# Reshaping an antibody against a bacterial heme-binding protein

Our target was a bacterial heme-binding protein: MPNRSNARCDSCQKAVRCGRLILLMCAASAAAAEGLVTTSHVSLEFAQKAVAEALRQCRADGYRVSVTVTDAAGLAIVTARADGAGPHTLDSSRRKAYTAASLQQPTQNLAELAGTSAALAGLHQMNDSILLLGGGFPIRINGIVVGAIGVGGAPGARLDETCARAGLQAIGADAYDVAR

Our starting antibody Fv, numbered sequentially along each chain, was: VH: EVKLHQSGAELVNPGASVKISCKAPGYTFTRSYLEWVKQRPGHGLEWIGEIDPANGKTNYNEKFKDKATFTADTSSNTAYMQLSSLTSDDSAVYYCAKEPKIYWGQGTTVTVSS VL: DIELTQSPSSMYASLGERVTITCKASQDAGGLVNWFQQKPGKSPKTLIYHAKHLHDGVPSRFSGSGSGQDYSLIISSLEFEDMGIYYCLQSGDLPYTFGGGTKLELK

In silico complex, binder last:
Amino acid sequence: MPNRSNARCDSCQKAVRCGRLILLMCAASAAAAEGLVTTSHVSLEFAQKAVAEALRQCRADGYRVSVTVTDAAGLAIVTARADGAGPHTLDSSRRKAYTAASLQQPTQNLAELAGTSAALAGLHQMNDSILLLGGGFPIRINGIVVGAIGVGGAPGARLDETCARAGLQAIGADAYDVAR
Amino acid sequence: EVKLHQSGAELVNPGASVKISCKAPGYTFTRSYLEWVKQRPGHGLEWIGEIDPANGKTNYNEKFKDKATFTADTSSNTAYMQLSSLTSDDSAVYYCAKEPKIYWGQGTTVTVSS
Amino acid sequence: DIELTQSPSSMYASLGERVTITCKASQDAGGLVNWFQQKPGKSPKTLIYHAKHLHDGVPSRFSGSGSGQDYSLIISSLEFEDMGIYYCLQSGDLPYTFGGGTKLELK
């Protein structure tokens, strides 16, 4: 729950000296709560729209996939599996979205980094939810990461990413280059 | 329905440039790469390269990187390929194609006169 | 670059015969091999995309199979309209590359 205090203006007492002709209302301003962090997360409405469009794009391309949209913390908001998509794609789409939200990068970029740096080879093993396979993008709106989308089930990063990007475009989020 | 429509045949002089268009209605233009292919009799088919219309990013076959230039106009759903410094080796039929299902345009014949 | 070797380069077959055309990739193409037909003076028409998926409006006598380096196009019962040149195309890695073609003629 948000923890905000409401402060009231004490200067109204001086304004009351003007008698009956003018009654000044104290304008109260809400003070920001100290020690709290405000974060923005993609709404359920936008998550549903992004998932639906990513599924539609993949179906048009000839693929049956699962799509997951998470909030900025990597917690799933919407997951959908197209008819006939492999059951493993529920897990892979969720983990791609989690990884993109947590590390704030496309999962293909992270996969390439892990494959070219011995010092970062351990990225695959940070926890059980990390999956360094292309198909995951942060959802960035107005410069802020507010969630992530993950697509699993097409045969290759490029094809999953094409569908994920369609989902981002549907909600006006930043679009990424599709890996080649 | 996806249906790629290319500009008409071109007869051009050596050393000139030509610009071929590919109009791409029937799908969301910015969501698929568009490919360019050269076909010359006796030489088979060659991939020239591709453009991502969403951001204008191109990938060229190394053989054609100094020959071909791709652009895309998202307001008209049209991709363009410009061929420069034409020689007789550039006489061919050129195709655009939409991936991933690979829908082909009807082709544009370019003839470079001697 | 992934090189595609098509076999045979040409063949004759009778109406109703089963026809198989093969495409061998020099390295793993990831299942992203496409088949198209081209008739004289006409644009290509894709038959099969990504090894096994039938393209829009293509008759069910056409099918594809394969993975890794070995791919096949199959026509289960040849019809007169199937004459032409058949090509494979790999779209798994840049640059995209084409097979040399297979000319299919009726006996």
């Amino acid at each position: 729950m948000p923890n905000r205090s409401n402060a009231r203006c004490d200067s109204c007492q001086k304004a009351v000296r003007c008698g009956r002709l003018i009654l000044l209302m104290c304008a109260a301003s809400a003070a920001a709560a100290e020690g709290l962090v405000t974060t923005s997360h993609v709404s359920l409405e936008f998550a549903q729209k992004a998932v639906a469009e990513a599924l539609r794009q993949c179906r048009a391309d000839g693929y049956r996939v699962s799509v997951t949209v998470t909030d900025a913390a990597g917690l799933a908001i919407v997951t959908a599996r197209a008819d006939g998509a492999g059951p493993h794609t529920l897990d892979s789409s969720r983990r791609k979205a989690y990884t993109a939200a947590s590390l704030q990068q496309p999962t293909q970029n992270l996969a390439e980094l892990a494959g070219t740096s011995a010092a970062l080879a351990g990225l695959h093993q940070m926890n059980d939810s990390i999956l360094l396979l292309g198909g995951g993008f942060p959802i960035r709106i107005n410069g802020i990461v507010v969630g992530a989308i993950g697509v699993g089930g097409a045969p290759g990063a490029r094809l999953d990413e094409t569908c994920a990007r369609a989902g981002l475009q549907a909600i006006g989020a930043d679009a990424y280059d599709v890996a080649r | 329905e996806v249906k790629l429509h290319q500009s008409g045949a071109e007869l051009v002089n050596p050393g000139a440039s030509v610009k071929i268009s590919c109009k791409a209605p029937g799908y969301t233009f910015t969501r698929s790469y568009l490919e360019w292919v050269k076909q010359r009799p006796g030489h088979g088919l060659e991939w020239i390269g591709e453009i991502d219309p969403a951001n204008g990013k191109t990938n060229y076959n190394e053989k054609f990187k100094d020959k071909a230039t791709f652009t895309a106009d998202t307001s008209s759903n049209t991709a363009y390929m410009q061929l420069s410094s034409l020689t007789s080796d550039d006489s061919a039929v050129y195709y655009c194609a939409k991936e991933p299902k690979i829908y082909w345009g009807q082709g544009t014949t370019v003839t470079v006169s001697s | 670059d992934i090189e595609l070797t098509q076999s045979p380069s040409s063949m004759y077959a009778s109406l109703g015969e089963r026809v198989t055309i093969t495409c061998k990739a020099s390295q793993d193409a990831g299942g992203l091999v496409n088949w198209f037909q081209q008739k004289p003076g006409k644009s290509p028409k894709t038959l099969i995309y990504h090894a096994k998926h039938l393209h829009d409006g293509v008759p069910s006598r056409f099918s594809g199979s394969g993975s890794g380096q070995d791919y096949s196009l199959i026509i289960s019962s040849l019809e007169f309209e199937d004459m032409g040149i058949y090509y494979c195309l790999q779209s798994g890695d840049l640059p995209y590359t084409f097979g040399g073609g297979t000319k299919l003629e009726l006996k």

Every structure and outcome here was predicted by a model, not measured in an experiment.

## 1. Two glutamates and a histidine

We began with heavy-chain Glu50 to Tyr and Glu99 to Ala, plus light-chain His50 to Val. Predicted binding was far weaker than for the starting design, our first reference.

The glutamates had formed salt bridges with target Arg180 and Arg158, respectively, and the histidine had hydrogen-bonded to target Tyr63. The mutant could not be placed reliably, plausibly because those pairings were gone.

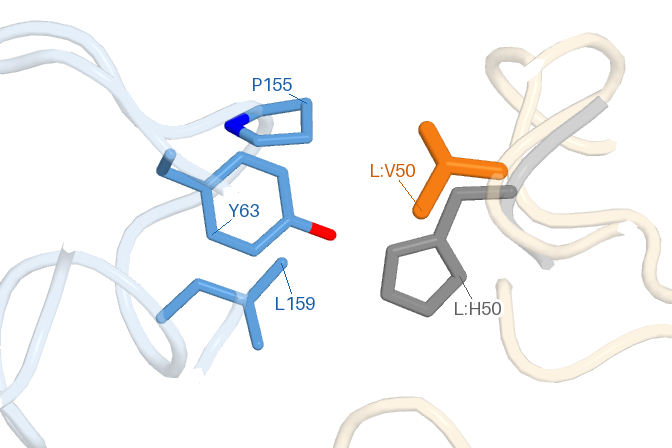
Light-chain His50 to Val is overlaid on the reference pose near target Tyr63, with the old side chain gray, the new orange and the target blue. Throughout, dashed lines are the polar contacts of just the one model drawn; the description keeps to bonds found in a majority of the models.

## 2. A threonine and a proline

Next came heavy-chain Thr30 to His and Pro100 to Glu. This mutant greatly underperformed in silico.

The threonine had only grazed the target, while the proline had rested against target Asp61. A glutamate there might repel the aspartate, though no dependable pose emerged to show it.

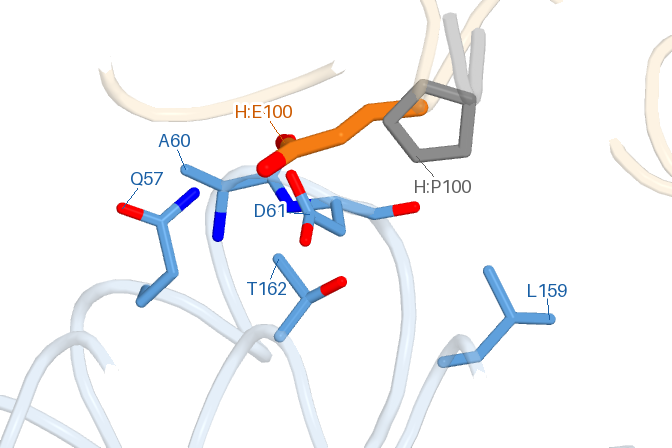
Heavy-chain Pro100 to Glu is overlaid on the reference pose near target Ala60 and Asp61.

## 3. Two aromatic rings

What about heavy-chain Ala54 to Tyr and Lys101 to Phe? Predicted affinity was much lower.

The alanine had lightly touched target Arg165 and Gln169, and the lysine had brushed target Ala60 through Gly62. Perhaps a ring did not fit, but the mutant's placement was uncertain and the contacts offered no explanation.

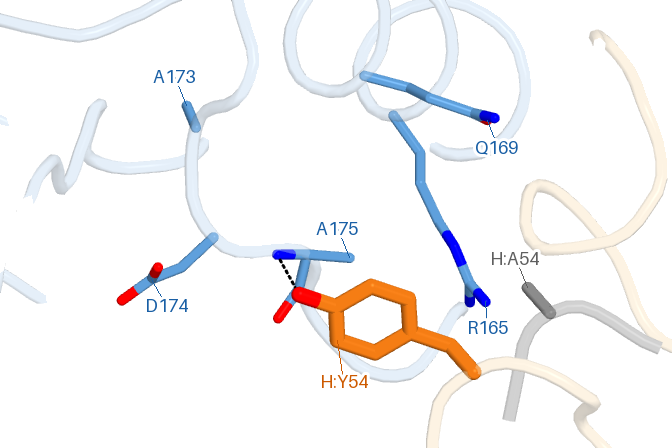
Heavy-chain Ala54 to Tyr appears with target Arg165 and Gln169.

## 4. An arginine and a framework tyrosine

Heavy-chain Arg31 to Val came with light-chain Tyr49 to Phe. The mutant outperformed the reference in silico, and both replacements were carried forward.

The arginine's salt bridge to target Glu53 and hydrogen bond to Gln169 gave way to valine packing against target Thr162, Arg165 and Ala166. As the pose shifted, the light-chain ring moved from target Gly62 to Leu159, and light-chain His50 left target Tyr63. A compact side chain may have suited the helix, but neither replacement was tested alone.

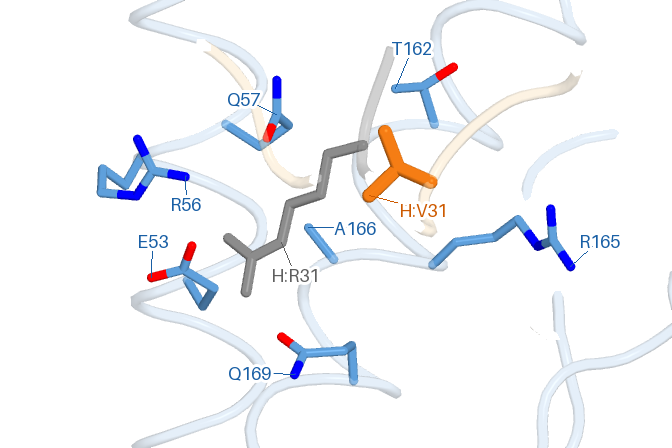
Heavy-chain Arg31 to Val appears with target Glu53, Thr162, Arg165 and Ala166.

## 5. A valine and two rings

Then came heavy-chain Ala54 to Val, with light-chain Leu32 to Phe and Phe49 to Tyr. Together they were predicted to stabilize the complex greatly, and this mutant became the reference.

Two glancing contacts became packing: the valine against target Arg165, and the new phenylalanine against target Pro155 and Leu159. The restored tyrosine hydrogen-bonded to the backbone of target Asp61. Fuller nonpolar contact probably helped, although we could not divide the credit.

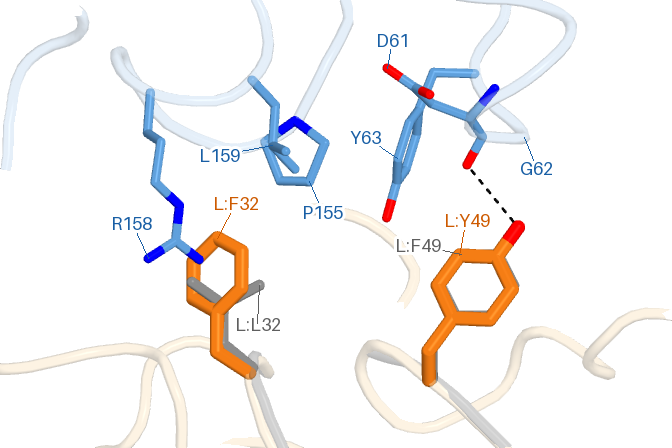
Light-chain Phe49 to Tyr and Leu32 to Phe appear near target Asp61, Pro155 and Leu159, with the old binder overlaid on the new pose.

## 6. Two reversions and an asparagine

This mutant combined heavy-chain Val54 to Ala with light-chain Phe32 to Leu and Leu94 to Asn. Its predicted binding was much weaker.

The reversions loosened the packing on target Arg165, Pro155 and Leu159, and the asparagine lost the leucine's contact with target Arg180. Any of these losses could have mattered.

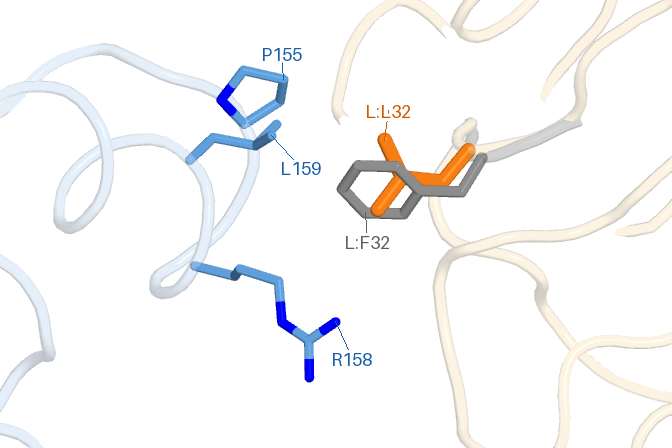
Light-chain Phe32 to Leu appears with target Pro155 and Leu159.

## 7. A serine and a tyrosine

With heavy-chain Ser32 to Arg and light-chain Tyr96 to Phe, predicted affinity was essentially unchanged, and the reference stayed.

Where serine had made little contact, arginine hydrogen-bonded to target Thr162 and the backbones of Arg158 and Ala179, but brought positive charge near target Arg180. The phenylalanine still leaned on Arg180, without the tyrosine's hydrogen bonds to it and Arg158. Heavy-chain Glu35 and Glu99 gained salt bridges to target Arg180. Gains and losses may have cancelled.

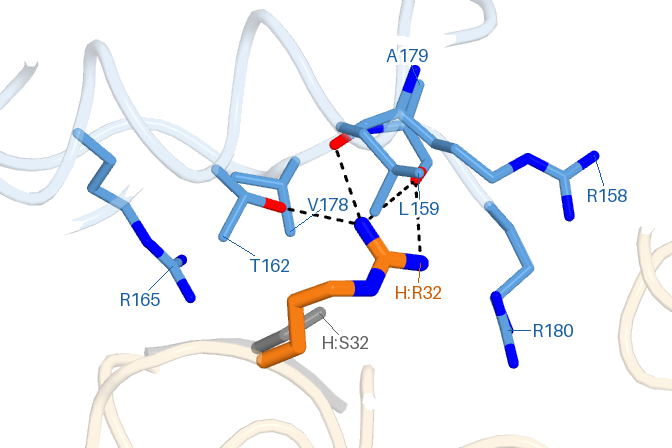
Heavy-chain Ser32 to Arg appears with target Arg158, Thr162, Ala179 and Arg180.

## 8. Three branched side chains

Heavy-chain Val31 to Arg, Val54 to Ala and Ile102 to Thr followed. They were predicted to destabilize the complex severely.

The valines had packed against target Gln57 and Arg165, respectively, while the isoleucine had no consistent target contact. No trustworthy pose emerged. Losing the valines was a plausible cause, though the threonine could have altered its loop.

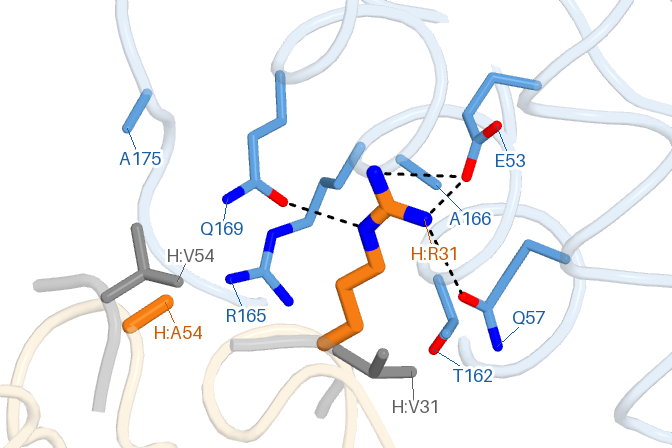
Heavy-chain Val31 to Arg and Val54 to Ala appear with target Gln57 and Arg165.

## 9. A serine and two rings

Next we had heavy-chain Ser32 to Val, with light-chain Phe32 to Gly and Tyr96 to Leu. The mutant underperformed in silico by a wide margin.

Valine gained packing on target Thr162. But glycine had no side chain to cover target Pro155 and Leu159, and leucine could not reproduce the hydrogen bonds to target Arg158 and Arg180. Removing both rings probably outweighed the new contact.

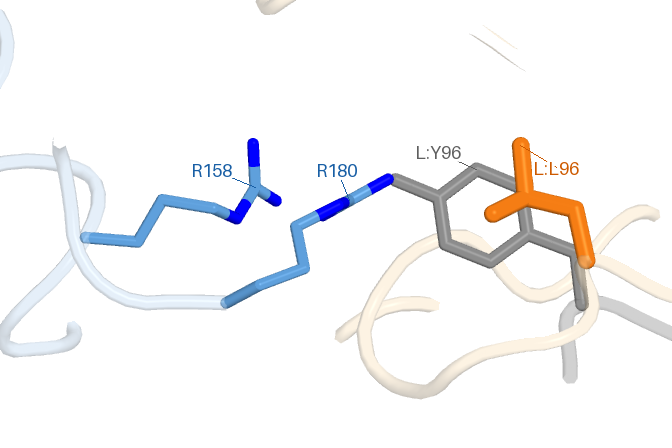
Light-chain Tyr96 to Leu appears with target Arg158 and Arg180.

## 10. Two long polar side chains

How did heavy-chain Thr30 to Gln and light-chain Tyr49 to Arg fare? Predicted affinity was far lower.

The threonine had been peripheral, but the tyrosine had lain against target Asp61 and hydrogen-bonded to its backbone. You might expect arginine to suit an aspartate, yet no convincing pose formed. The ring's shape may have mattered more than charge.

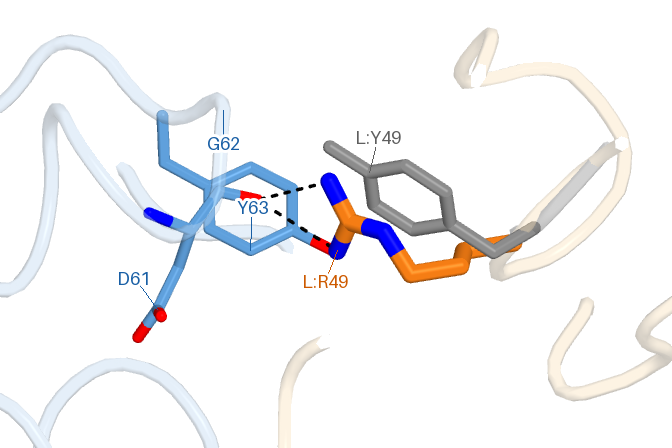
Light-chain Tyr49 to Arg appears with target Asp61, Gly62 and Tyr63.

## 11. Three hydrophobic replacements

Heavy-chain Tyr33 to Met and Asn55 to Trp arrived with light-chain His50 to Ile. Predicted binding became far weaker.

The original residues had hydrogen-bonded to the target's Val178 backbone, Asp177 and Tyr63, respectively. The mutant's binding position was unresolved, but these greasier side chains were probably poor substitutes for those polar partners.

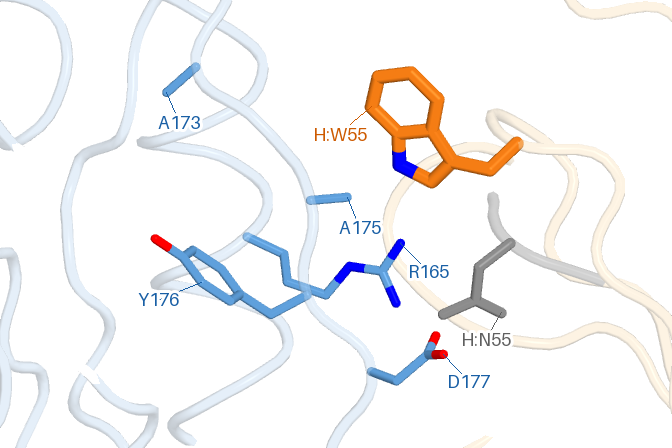
Heavy-chain Asn55 to Trp appears with target Ala175, Tyr176 and Asp177.

## 12. Two changes in charge

The pair heavy-chain Val31 to Arg and Asp52 to Asn was predicted to destabilize the complex markedly.

Both original residues had engaged target Arg165, the valine through its backbone and the aspartate through a salt bridge. Adding positive charge and removing negative charge nearby may have been unfavorable, though we had no reliable pose to check.

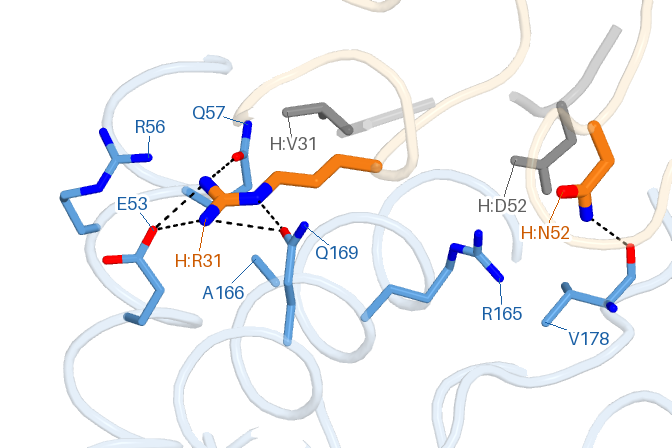
Heavy-chain Val31 to Arg and Asp52 to Asn appear with target Gln57, Arg165 and Val178.

## 13. One ring in, one ring out

With heavy-chain Val31 to Tyr and light-chain Phe32 to Leu, predicted affinity was much lower.

The tyrosine kept the valine's contacts and added target Ala166 and Gln169. The leucine, however, only skimmed the target, and light-chain Tyr96 lost its hydrogen bond to target Arg158. That pointed toward the missing phenylalanine, without isolating it.

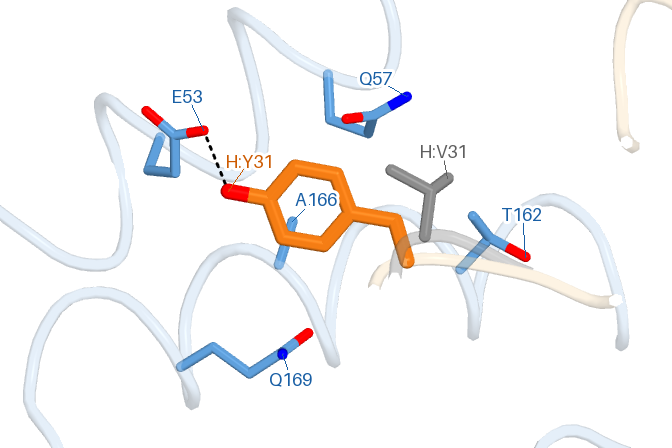
Heavy-chain Val31 to Tyr appears with target Gln57, Ala166 and Gln169.

## 14. A tryptophan and two glutamines

Here heavy-chain Asp52 to Trp and Glu99 to Gln joined light-chain His50 to Gln. In silico, the mutant underperformed badly.

The pose shifted, and the tryptophan settled against target Asn109 and Ala179. Gone were the aspartate's salt bridge to target Arg165 and the histidine's contacts with target Tyr63, both plausible costs. Heavy-chain position 99 made little contact before or after.

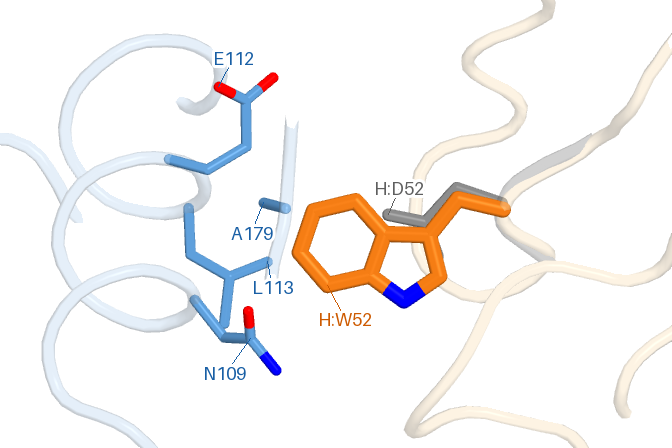
Heavy-chain Asp52 to Trp appears near target Asn109 and Ala179, with the old binder overlaid on the new pose.

## 15. An aspartate, an asparagine and a phenylalanine

Heavy-chain Asp52 to Asn and Asn55 to Leu came with light-chain Phe32 to Met. Predicted binding was far weaker.

These replacements removed the charge paired with target Arg165, the amide bonded to target Asp177 and the ring over target Pro155 and Leu159. The mutant had no credible pose, and their effects could not be separated.

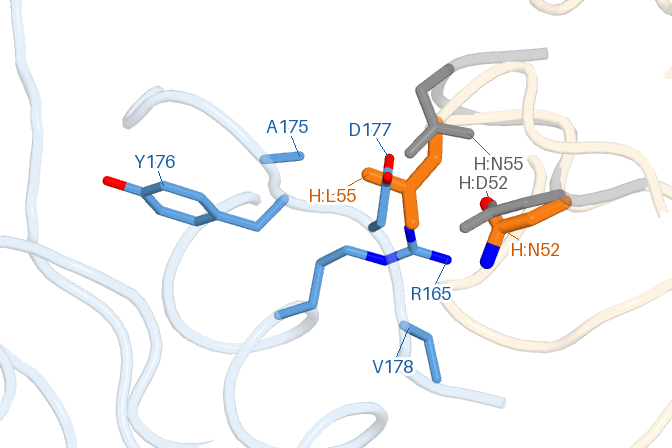
Heavy-chain Asn55 to Leu and Asp52 to Asn are overlaid on the reference pose near target Arg165 and Asp177.

## What the predictions favored

The best design was mutant 5, with far higher predicted affinity than the start: VH: EVKLHQSGAELVNPGASVKISCKAPGYTFTVSYLEWVKQRPGHGLEWIGEIDPVNGKTNYNEKFKDKATFTADTSSNTAYMQLSSLTSDDSAVYYCAKEPKIYWGQGTTVTVSS VL: DIELTQSPSSMYASLGERVTITCKASQDAGGFVNWFQQKPGKSPKTLIYHAKHLHDGVPSRFSGSGSGQDYSLIISSLEFEDMGIYYCLQSGDLPYTFGGGTKLELK

Its net replacements were heavy-chain Arg31 to Val and Ala54 to Val, and light-chain Leu32 to Phe. Its interface was modelled with confidence.

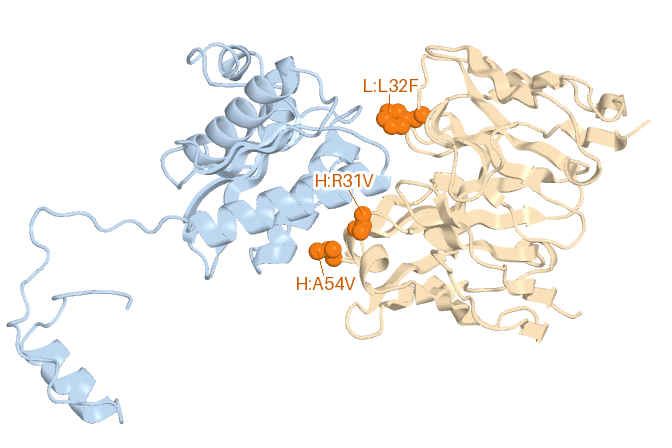
The final complex shows the target in pale blue, the binder in pale orange and the side chains changed from the start as orange spheres.

So what did this target want? Because replacements came in groups, each position's role remained an inference. The predictions favored acidic partners for two target arginines: heavy-chain Glu50 for Arg180 and Asp52 for Arg165. They also favored compact valines at heavy-chain 31 and 54, against the helices, and phenylalanine at light-chain 32, over target Pro155 and Leu159.

Around these, they favored side chains that both packed and hydrogen-bonded. Heavy-chain Tyr33 and Asn55 met target Val178 and Asp177, while light-chain Tyr49, His50 and Tyr96 met target Asp61, Tyr63 and Arg180. That last tyrosine's hydroxyl was dispensable in one combination.

They argued against combinations that neutralized those acids, stripped the light-chain rings, crowded heavy-chain 52, 54 or 55 with aromatics, or put a glutamate beside target Asp61.